# Antibody Fv substitutions against a ribbon-helix-helix antitoxin

The target is a ribbon-helix-helix domain protein from Eubacteriales, the antitoxin component of a toxin-antitoxin system.

Target sequence, possibly a single domain: MSTLTVSKERLNFTVDLLITMVVEELAKETGKDYKEVLMDFLTSKTGKALYDDSNGLWHNGPSYIADMYIDEKNHLQK

Starting Fv, heavy and light variable domains: VH: EVQLVESGGGLVQPGGSLRLSCAASEFTISLYPMSWVRQAPGKGLEWVSVILRTGGTNYADSVKGRFTISRDNSKNTLYLQMNSLRAEDTGVYYCARLPFKFGDYWGQGTLVTVSS VL: DIQMTQSPSSLSASVGDRVTITCQASQDVGVGLNWYQQKPGKAPKLLIFDASNLRTGVPSRFSASGSGTDFTFTISSLQPEDIATYYCHQLFTERLTFGQGTRLEIK

In silico complex, binder last:
């Protein structure tokens, strides 16, 4: 949607808020501990990609990002 | 269950200070974004401030420079230090853990009245 | 700050009516927008998250859509218990702004 360049400070704020929402969704759905899910998400390809402004992922909602992460984990298991 | 309990509201003169507290239970406050939201009598909701998991903070323009959000992780408590209070700061102040797909958590609110 | 403008500011409708409230953001907020219901003396209650997703337990007569700058909230058949003030709230930027609210009353 937006293609505007944002400051690193704004990007970090927005992405951190989004990560919290994604991890809450993942923890609730899987029954896993929130802190464990947070650490696993932050180190995943999906989690790292959120901080890359060039891909625009941070414009998406938490459920979209959660699905991306689940797809990533399913491919790693195959 | 998750609970948030605000305290520290009261009557204060313009130019005065108050510190609001929000005690959290059943979750670790430092792992979630937390915010203060206020509501003047008969008026709408106004976002005041946020503190993120990483410690980053932000403020509404109307309070920036006068209010400070902070937390004490050992007490699992969120704070709002309010300085240089004005009549327009009057209202009920809520603390909130920002909403998720499965629910949102708000305290009961604490009333701040700024009046001569 | 991002301005969130709701229309209308107040609305009277009859039981069974379709009610529509709009929210316009002053800049792109993607789908990072929630809708809240607040009854007098109570804390707000989340109804819709991520622009269009109904929170579990919220009646299906509530719905919402939109992305970017223009968002719509709808009650398909107004019920007496829906008397409240409704707010949009954006969580896309570091400035977590609310709309000014829409007060809904029964005729």
């Amino acid at each position: 949607m937006s293609t505007l360049t944002v400051s690193k400070e704004r990007l970090n704020f927005t992405v951190d808020l989004l990560i919290t929402m994604v991890v809450e969704e993942l923890a609730k759905e899987t029954g896993k501990d929130y802190k464990e899910v947070l650490m696993d998400f932050l180190t995943s390809k999906t989690g790292k990609a959120l901080y890359d402004d060039s891909n625009g992922l941070w414009h998406n909602g938490p459920s979209y990002i959660a699905d991306m992460y689940i797809d990533e984990k399913n491919h790693l298991q195959k | 269950e998750v609970q948030l309990v605000e305290s520290g509201g009261g009557l204060v003169q313009p130019g005065g200070s108050l510190r609001l507290s929000c005690a959290a239970s059943e979750f670790t406050i430092s792992l979630y974004p937390m915010s203060w939201v206020r509501q003047a009598p008969g008026k709408g909701l106004e976002w005041v401030s946020v503190i993120l998991r990483t410690g980053g903070t932000n403020y509404a323009d109307s309070v920036k420079g006068r209010f400070t959000i902070s937390r004490d992780n050992s007490k699992n408590t969120l704070y709002l230090q309010m300085n240089s209070l004005r009549a327009e700061d009057t209202g009920v102040y809520y603390c909130a853990r920002l909403p998720f797909k499965f629910g949102d958590y708000w305290g009961q609110g604490t009333l701040v009245t700024v009046s001569s | 700050d991002i301005q969130m403008t709701q229309s209308p500011s107040s609305l009277s409708a009859s039981v069974g009516d379709r009610v529509t409230i709009t929210c316009q953001a002053s800049q792109d907020v993607g789908v990072g927008l929630n809708w809240y219901q607040q009854k007098p003396g109570k804390a707000p209650k989340l109804l819709i998250f991520d622009a269009s997703n109904l929170r579990t337990g919220v009646p299906s007569r509530f719905s919402a859509s939109g992305s970017g700058t223009d968002f719509t909230f709808t009650i398909s058949s107004l019920q007496p218990e829906d008397i409240a003030t409704y707010y949009c709230h954006q969580l896309f930027t570091e400035r977590l702004t609310f709309g000014q609210g829409t007060r809904l009353e029964i005729k």

The site is helical. It runs from target Glu9 to Lys28, mixing charged and hydrophobic side chains, and also takes in Tyr34, Lys35, Leu38, Leu42 and Tyr51. Numbering is sequential along each chain rather than by an antibody scheme.

All structures and outcomes here are computed predictions, plausible but not verified by experiment. Each variant is compared with the parent sequence, the best design up to that point, and substitutions carry forward only where stated.

## Heavy-chain contacts from target Phe13 to Glu24

Heavy-chain Pro33→Glu replaces a CDR-H1 residue that rests against target Thr20. If it is introduced, binding is predicted to weaken. The variant cannot be placed reliably on the target, so repulsion from target Asp16 is only a possible explanation.

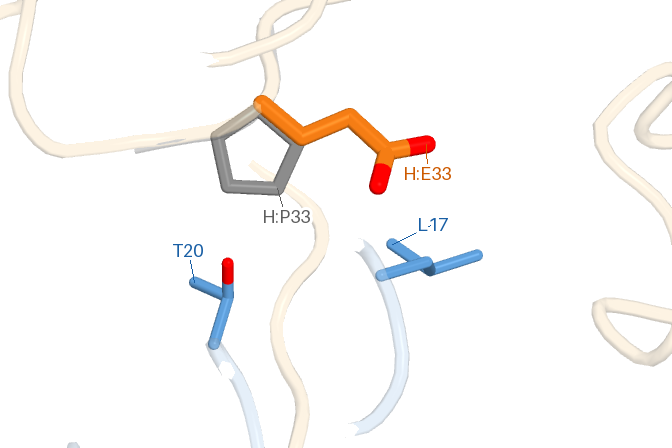
Heavy-chain Pro33→Glu is overlaid on the parent's pose near target Leu17 and Thr20, with the old side chain gray, the new one orange and target residues blue. Here and below, any dashes link polar atoms that lie close in one sampled model; the text counts only contacts that most of the models share.

Heavy-chain Arg97→Lys alters the CDR-H3 residue that forms a salt bridge with target Glu24. Modelled in complex, this variant is seemingly no different as a binder. Lysine keeps the bridge, suggesting that either positive side chain serves.

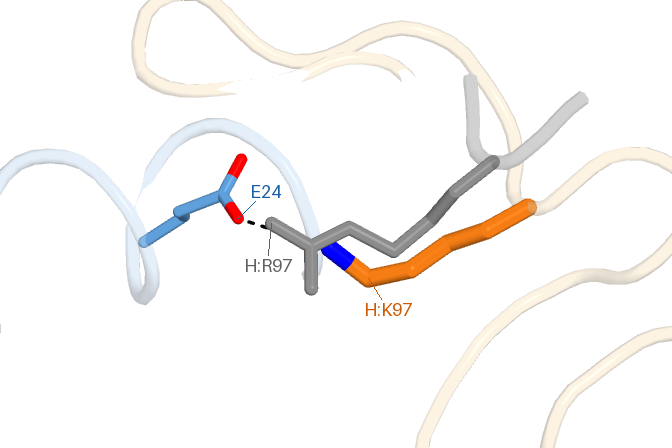
Heavy-chain Arg97→Lys is shown with target Glu24.

Heavy-chain Leu52→Phe enlarges a CDR-H2 side chain lying against target Phe13. After this substitution, the binder is expected to hold on about as tightly as the parent sequence does. The ring meets both Phe13 and Asp16 of the target, apparently for no net benefit.

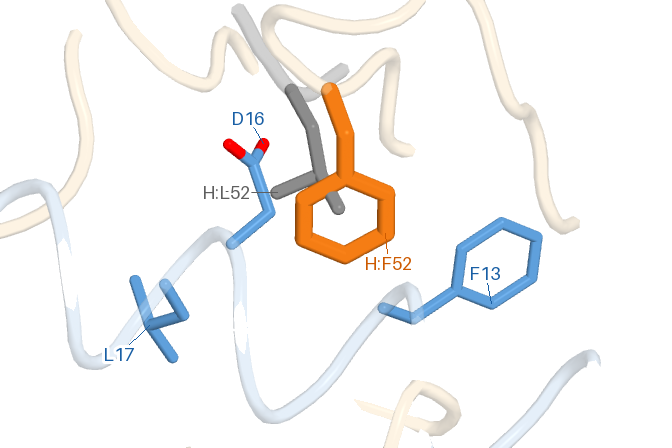
Heavy-chain Leu52→Phe is shown with target Phe13, Asp16 and Leu17.

Heavy-chain Arg97→Tyr puts a neutral ring in place of target Glu24's salt-bridge partner. The variant's predicted grip is looser than before. No dependable pose emerges, but since lysine is tolerated here, losing the positive charge is a likely cause.

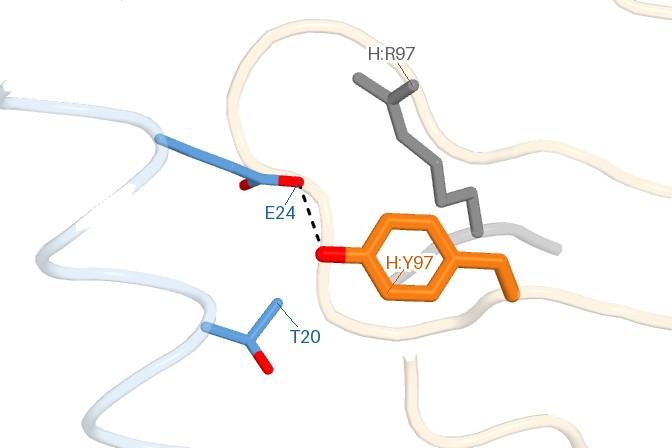
Heavy-chain Arg97→Tyr is shown with target Thr20 and Glu24.

## CDR-L3 and CDR-H3

Light-chain Leu91→Pro changes a CDR-L3 residue that only grazes target Leu17. With proline in place, the modelled binder appears to underperform the parent sequence. Its position on the target is uncertain; proline may distort the loop or lack leucine's hydrophobic reach.

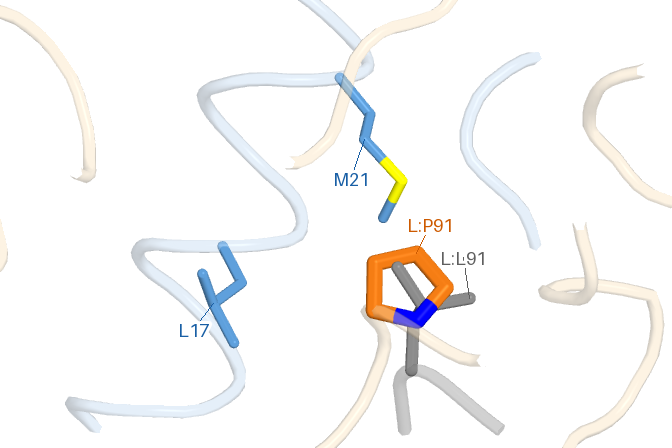
Light-chain Leu91→Pro is shown with target Leu17 and Met21.

Heavy-chain Lys101→Thr removes the CDR-H3 charge that pairs with target Glu25. If this substitution is made, predicted binding stays about the same. Threonine just brushes target Glu24, and heavy-chain Phe100 loses its contact with that residue. The bridge to Glu25 seems dispensable, perhaps because water competes for both charges.

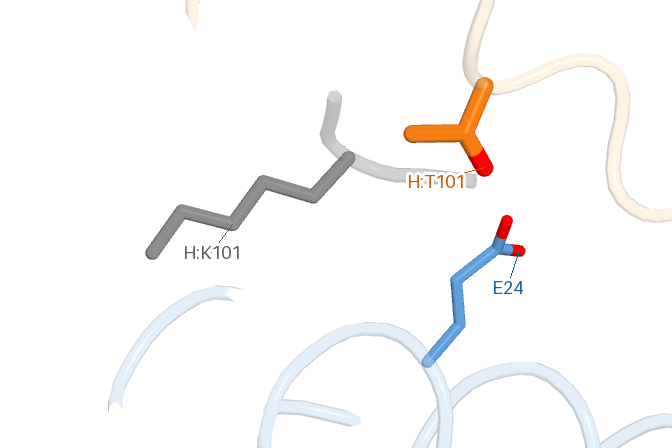
Heavy-chain Lys101→Thr is shown with target Glu24, the parent overlaid on the variant's pose.

Light-chain Phe92→Leu changes a residue with a backbone hydrogen bond to target Thr14. The modelled variant seems neither a stronger nor a weaker binder. The bond survives, as backbone bonds often do, and leucine's added packing against target Thr14, Trp58 and His59 brings no evident gain.

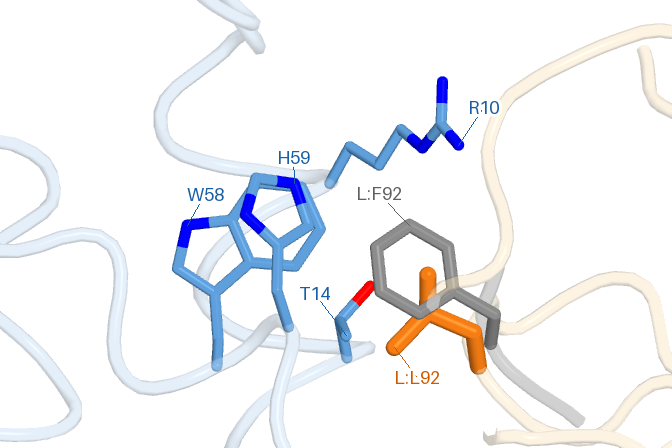
Light-chain Phe92→Leu is shown with target Arg10, Thr14, Trp58 and His59.

## The stretch from target Asp16 to Lys28

Heavy-chain Pro33→Ile swaps the proline on target Thr20 for a branched hydrophobic residue. Afterward, the binder is predicted to hold the target far more tightly than the parent sequence does. Isoleucine settles against target Asp16 and Leu17, and heavy-chain Arg53 gains packing against Asp16. A nonpolar side chain probably fills this space without the cost of burying a charge such as glutamate's. The substitution is carried forward.

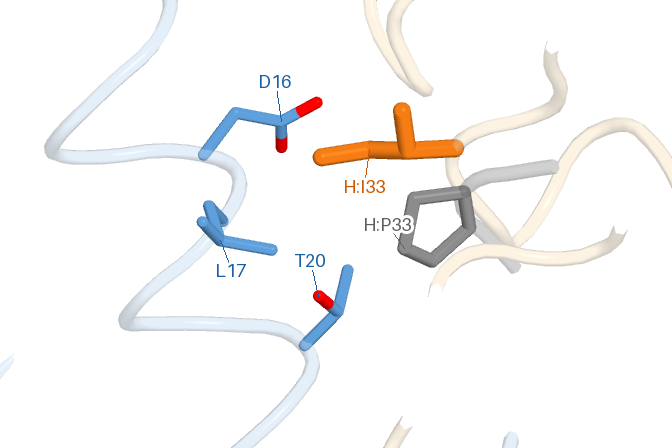
Heavy-chain Pro33→Ile is shown with target Asp16, Leu17 and Thr20.

Heavy-chain Lys101→Tyr replaces the lysine that bridges to target Glu25 with an aromatic residue. The computed grip is far looser than before, and the model gives no trustworthy pose. Threonine is tolerated in the earlier parent, so the ring's bulk is a likelier cause than the missing charge.

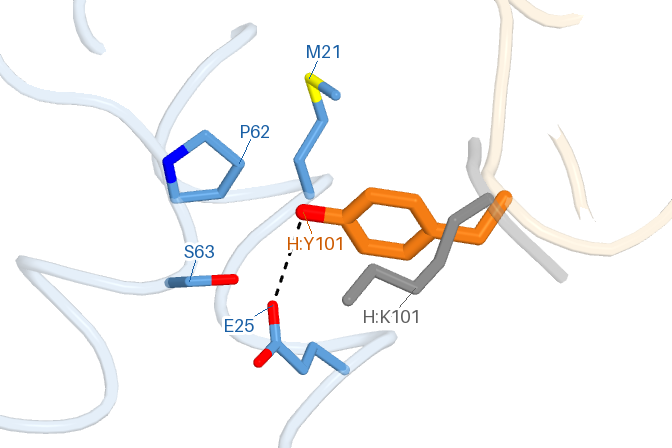
Heavy-chain Lys101→Tyr is shown with target Met21, Glu25, Pro62 and Ser63.

Heavy-chain Phe102→Leu shrinks a CDR-H3 side chain lying across target Glu24, Glu25 and Lys28. With leucine in place, the binder is predicted to underperform the parent sequence. Leucine still reaches Glu24 and Lys28 but not Glu25. A broad ring may better cover the nonpolar stems of these charged residues.

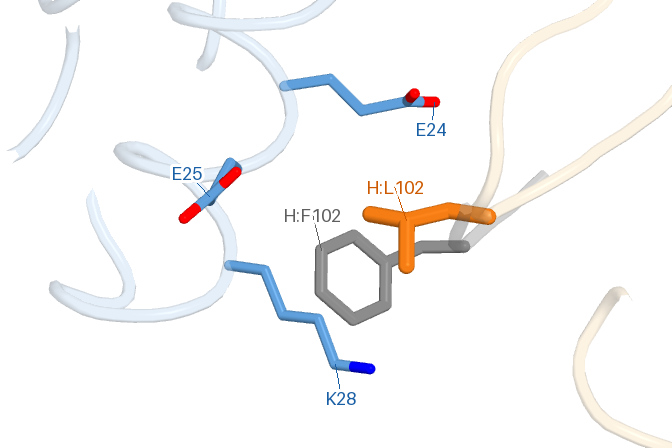
Heavy-chain Phe102→Leu is shown with target Glu24, Glu25 and Lys28.

Light-chain Leu91→Gly removes a side chain that now sits against target Leu17. If it is introduced, binding is expected to weaken greatly. Glycine makes only glancing contact with target Phe13 and Leu17, and light-chain Phe92 loses its packing against target Arg10. As with proline, both hydrophobic contact and loop shape may suffer.

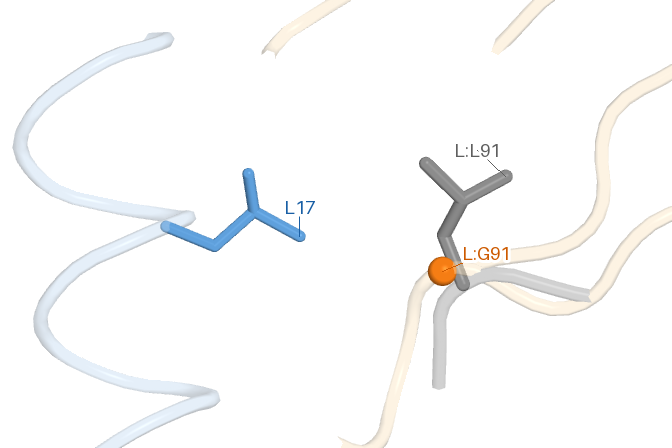
Light-chain Leu91→Gly is shown with target Leu17.

## Around target Arg10, Asp16 and Lys28

Light-chain Thr93→Asn exchanges one polar residue for another where CDR-L3 touches target Arg10. Modelled with the target, the variant is seemingly a stronger binder. Asparagine lies against the same arginine, so the contacts do not explain the gain. The substitution joins the parent sequence.

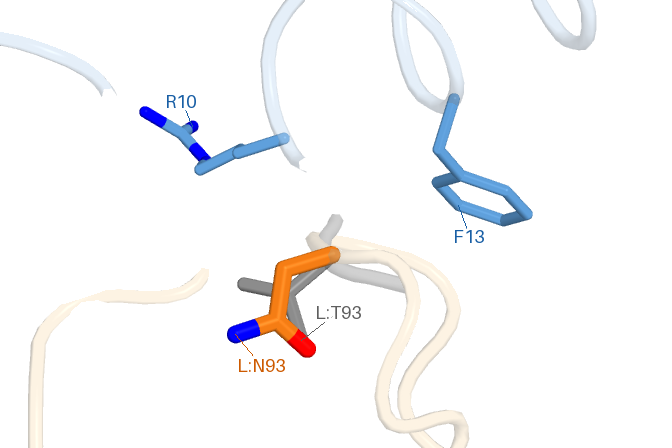
Light-chain Thr93→Asn is shown with target Arg10 and Phe13.

Heavy-chain Phe102→Arg puts a positive charge where the ring currently meets target Glu24 and Lys28. After this change, the modelled binder holds on far more loosely than the parent sequence does. Arginine contacts Lys28 but no longer Glu24. Repulsion between the neighbouring positive charges probably compounds the loss of the ring.

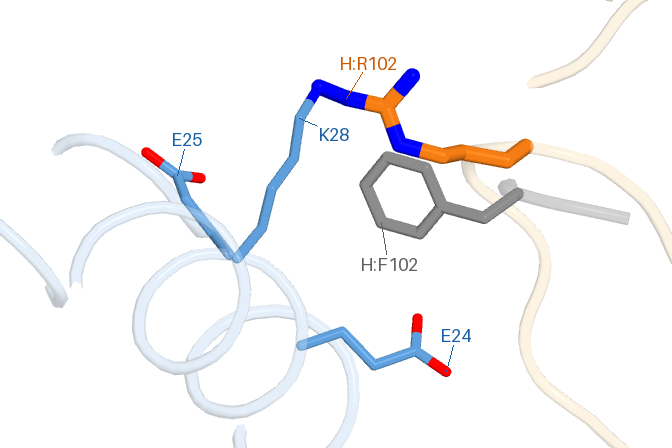
Heavy-chain Phe102→Arg is shown with target Glu24, Glu25 and Lys28.

Heavy-chain Arg53→Lys keeps a positive charge in CDR-H2. The arginine engages target Asp16 through a salt bridge, a backbone hydrogen bond and packing, while also touching target Leu38 and Leu42 and hydrogen bonding to Tyr51. The variant's predicted grip is much looser than before. Lysine stays engaged with Asp16 and adds a hydrogen bond to target Thr20, but misses Leu38, Leu42 and Tyr51. Arginine's length and broad guanidinium group therefore seem to matter beyond its charge.

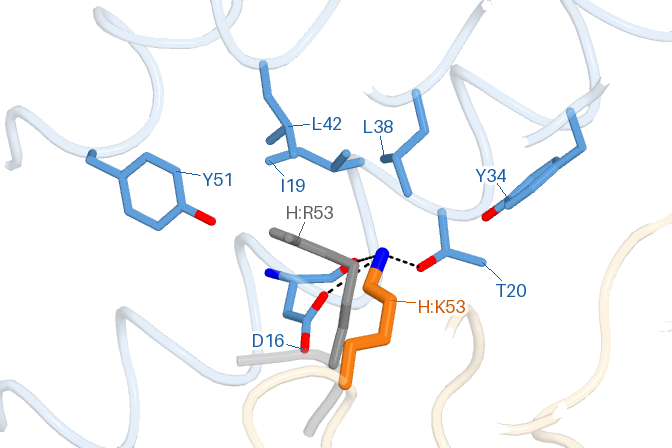
Heavy-chain Arg53→Lys is shown with target residues including Asp16, Thr20, Leu38, Leu42 and Tyr51.

Light-chain Asn93→Ser shortens the side chain resting on target Arg10. With serine in place, the binder appears in the model to underperform the parent sequence. Serine hardly reaches target Arg10 and Phe13. Elsewhere, heavy-chain Leu98 gains contact with target Leu17, and heavy-chain Lys101 loses its bridge to target Glu25. Serine may be too small to pack as threonine and asparagine do.

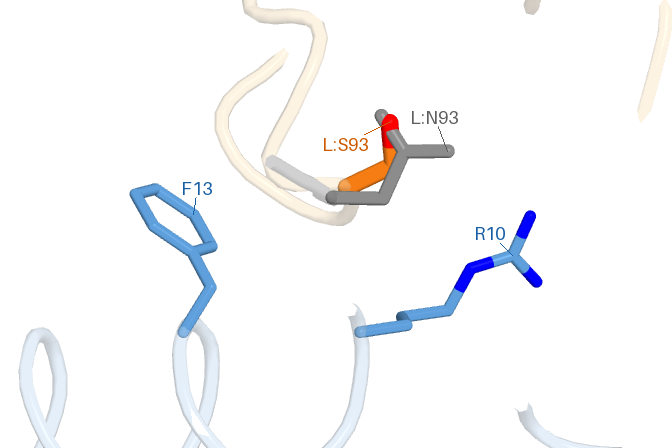
Light-chain Asn93→Ser is shown with target Arg10 and Phe13.

Light-chain Phe92→Tyr adds a hydroxyl to a residue that lies against target Arg10 and has a backbone hydrogen bond to target Thr14. If it is introduced, binding is predicted to improve. Tyrosine keeps both contacts and adds a backbone hydrogen bond to Arg10, while heavy-chain Pro99 comes against target Thr20. The extra bond and a closer fit may account for the gain, and the substitution is kept.

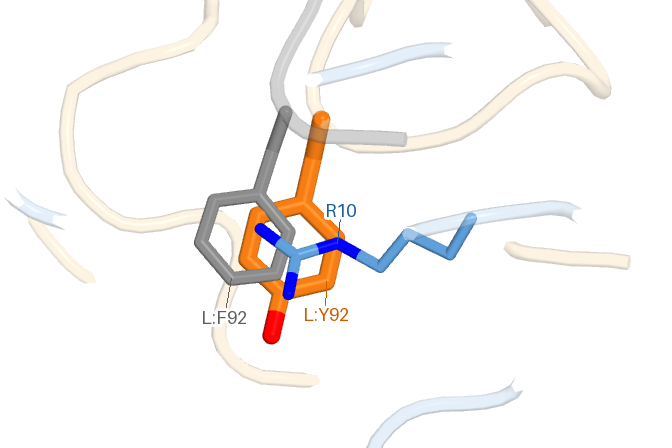
Light-chain Phe92→Tyr is shown with target Arg10.

## The whole interface

The best design combines heavy-chain Pro33→Ile with light-chain Thr93→Asn and Phe92→Tyr. It is predicted to bind far better than the starting Fv, and its interface is modelled with confidence.

Final sequence: VH: EVQLVESGGGLVQPGGSLRLSCAASEFTISLYIMSWVRQAPGKGLEWVSVILRTGGTNYADSVKGRFTISRDNSKNTLYLQMNSLRAEDTGVYYCARLPFKFGDYWGQGTLVTVSS VL: DIQMTQSPSSLSASVGDRVTITCQASQDVGVGLNWYQQKPGKAPKLLIFDASNLRTGVPSRFSASGSGTDFTFTISSLQPEDIATYYCHQLYNERLTFGQGTRLEIK

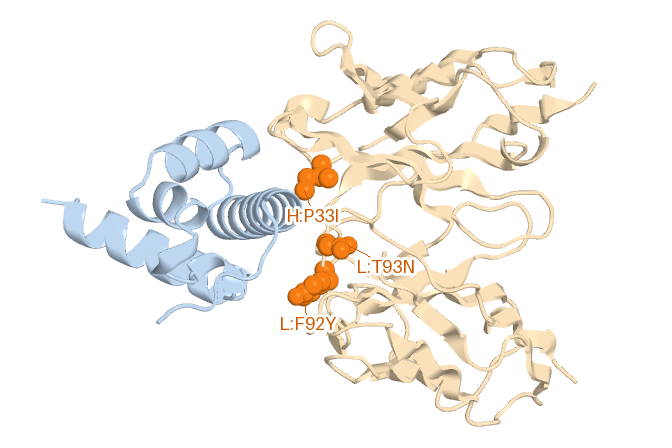
The final complex is shown with the target pale blue, the binder pale orange and the side chains that differ from the start as orange spheres.

At the centre of the site, the predictions favor aliphatic side chains against target Leu17: isoleucine at heavy-chain 33 and leucine at light-chain 91. They favor arginine at heavy-chain 53, spanning target Asp16, Leu38, Leu42 and Tyr51. Around target Glu24 and Lys28, they prefer a positive charge at heavy-chain 97 and phenylalanine at heavy-chain 102. Beside target Arg10, tyrosine and asparagine do best at light-chain 92 and 93. There is more latitude at heavy-chain 52, which accepts leucine or phenylalanine, and heavy-chain 101, which accepts lysine or threonine.

In the heavy chain, the predictions argue against glutamate at 33, lysine at 53, tyrosine at 97 or 101, and leucine or especially arginine at 102. In the light chain, they disfavor proline or glycine at 91 and serine at 93.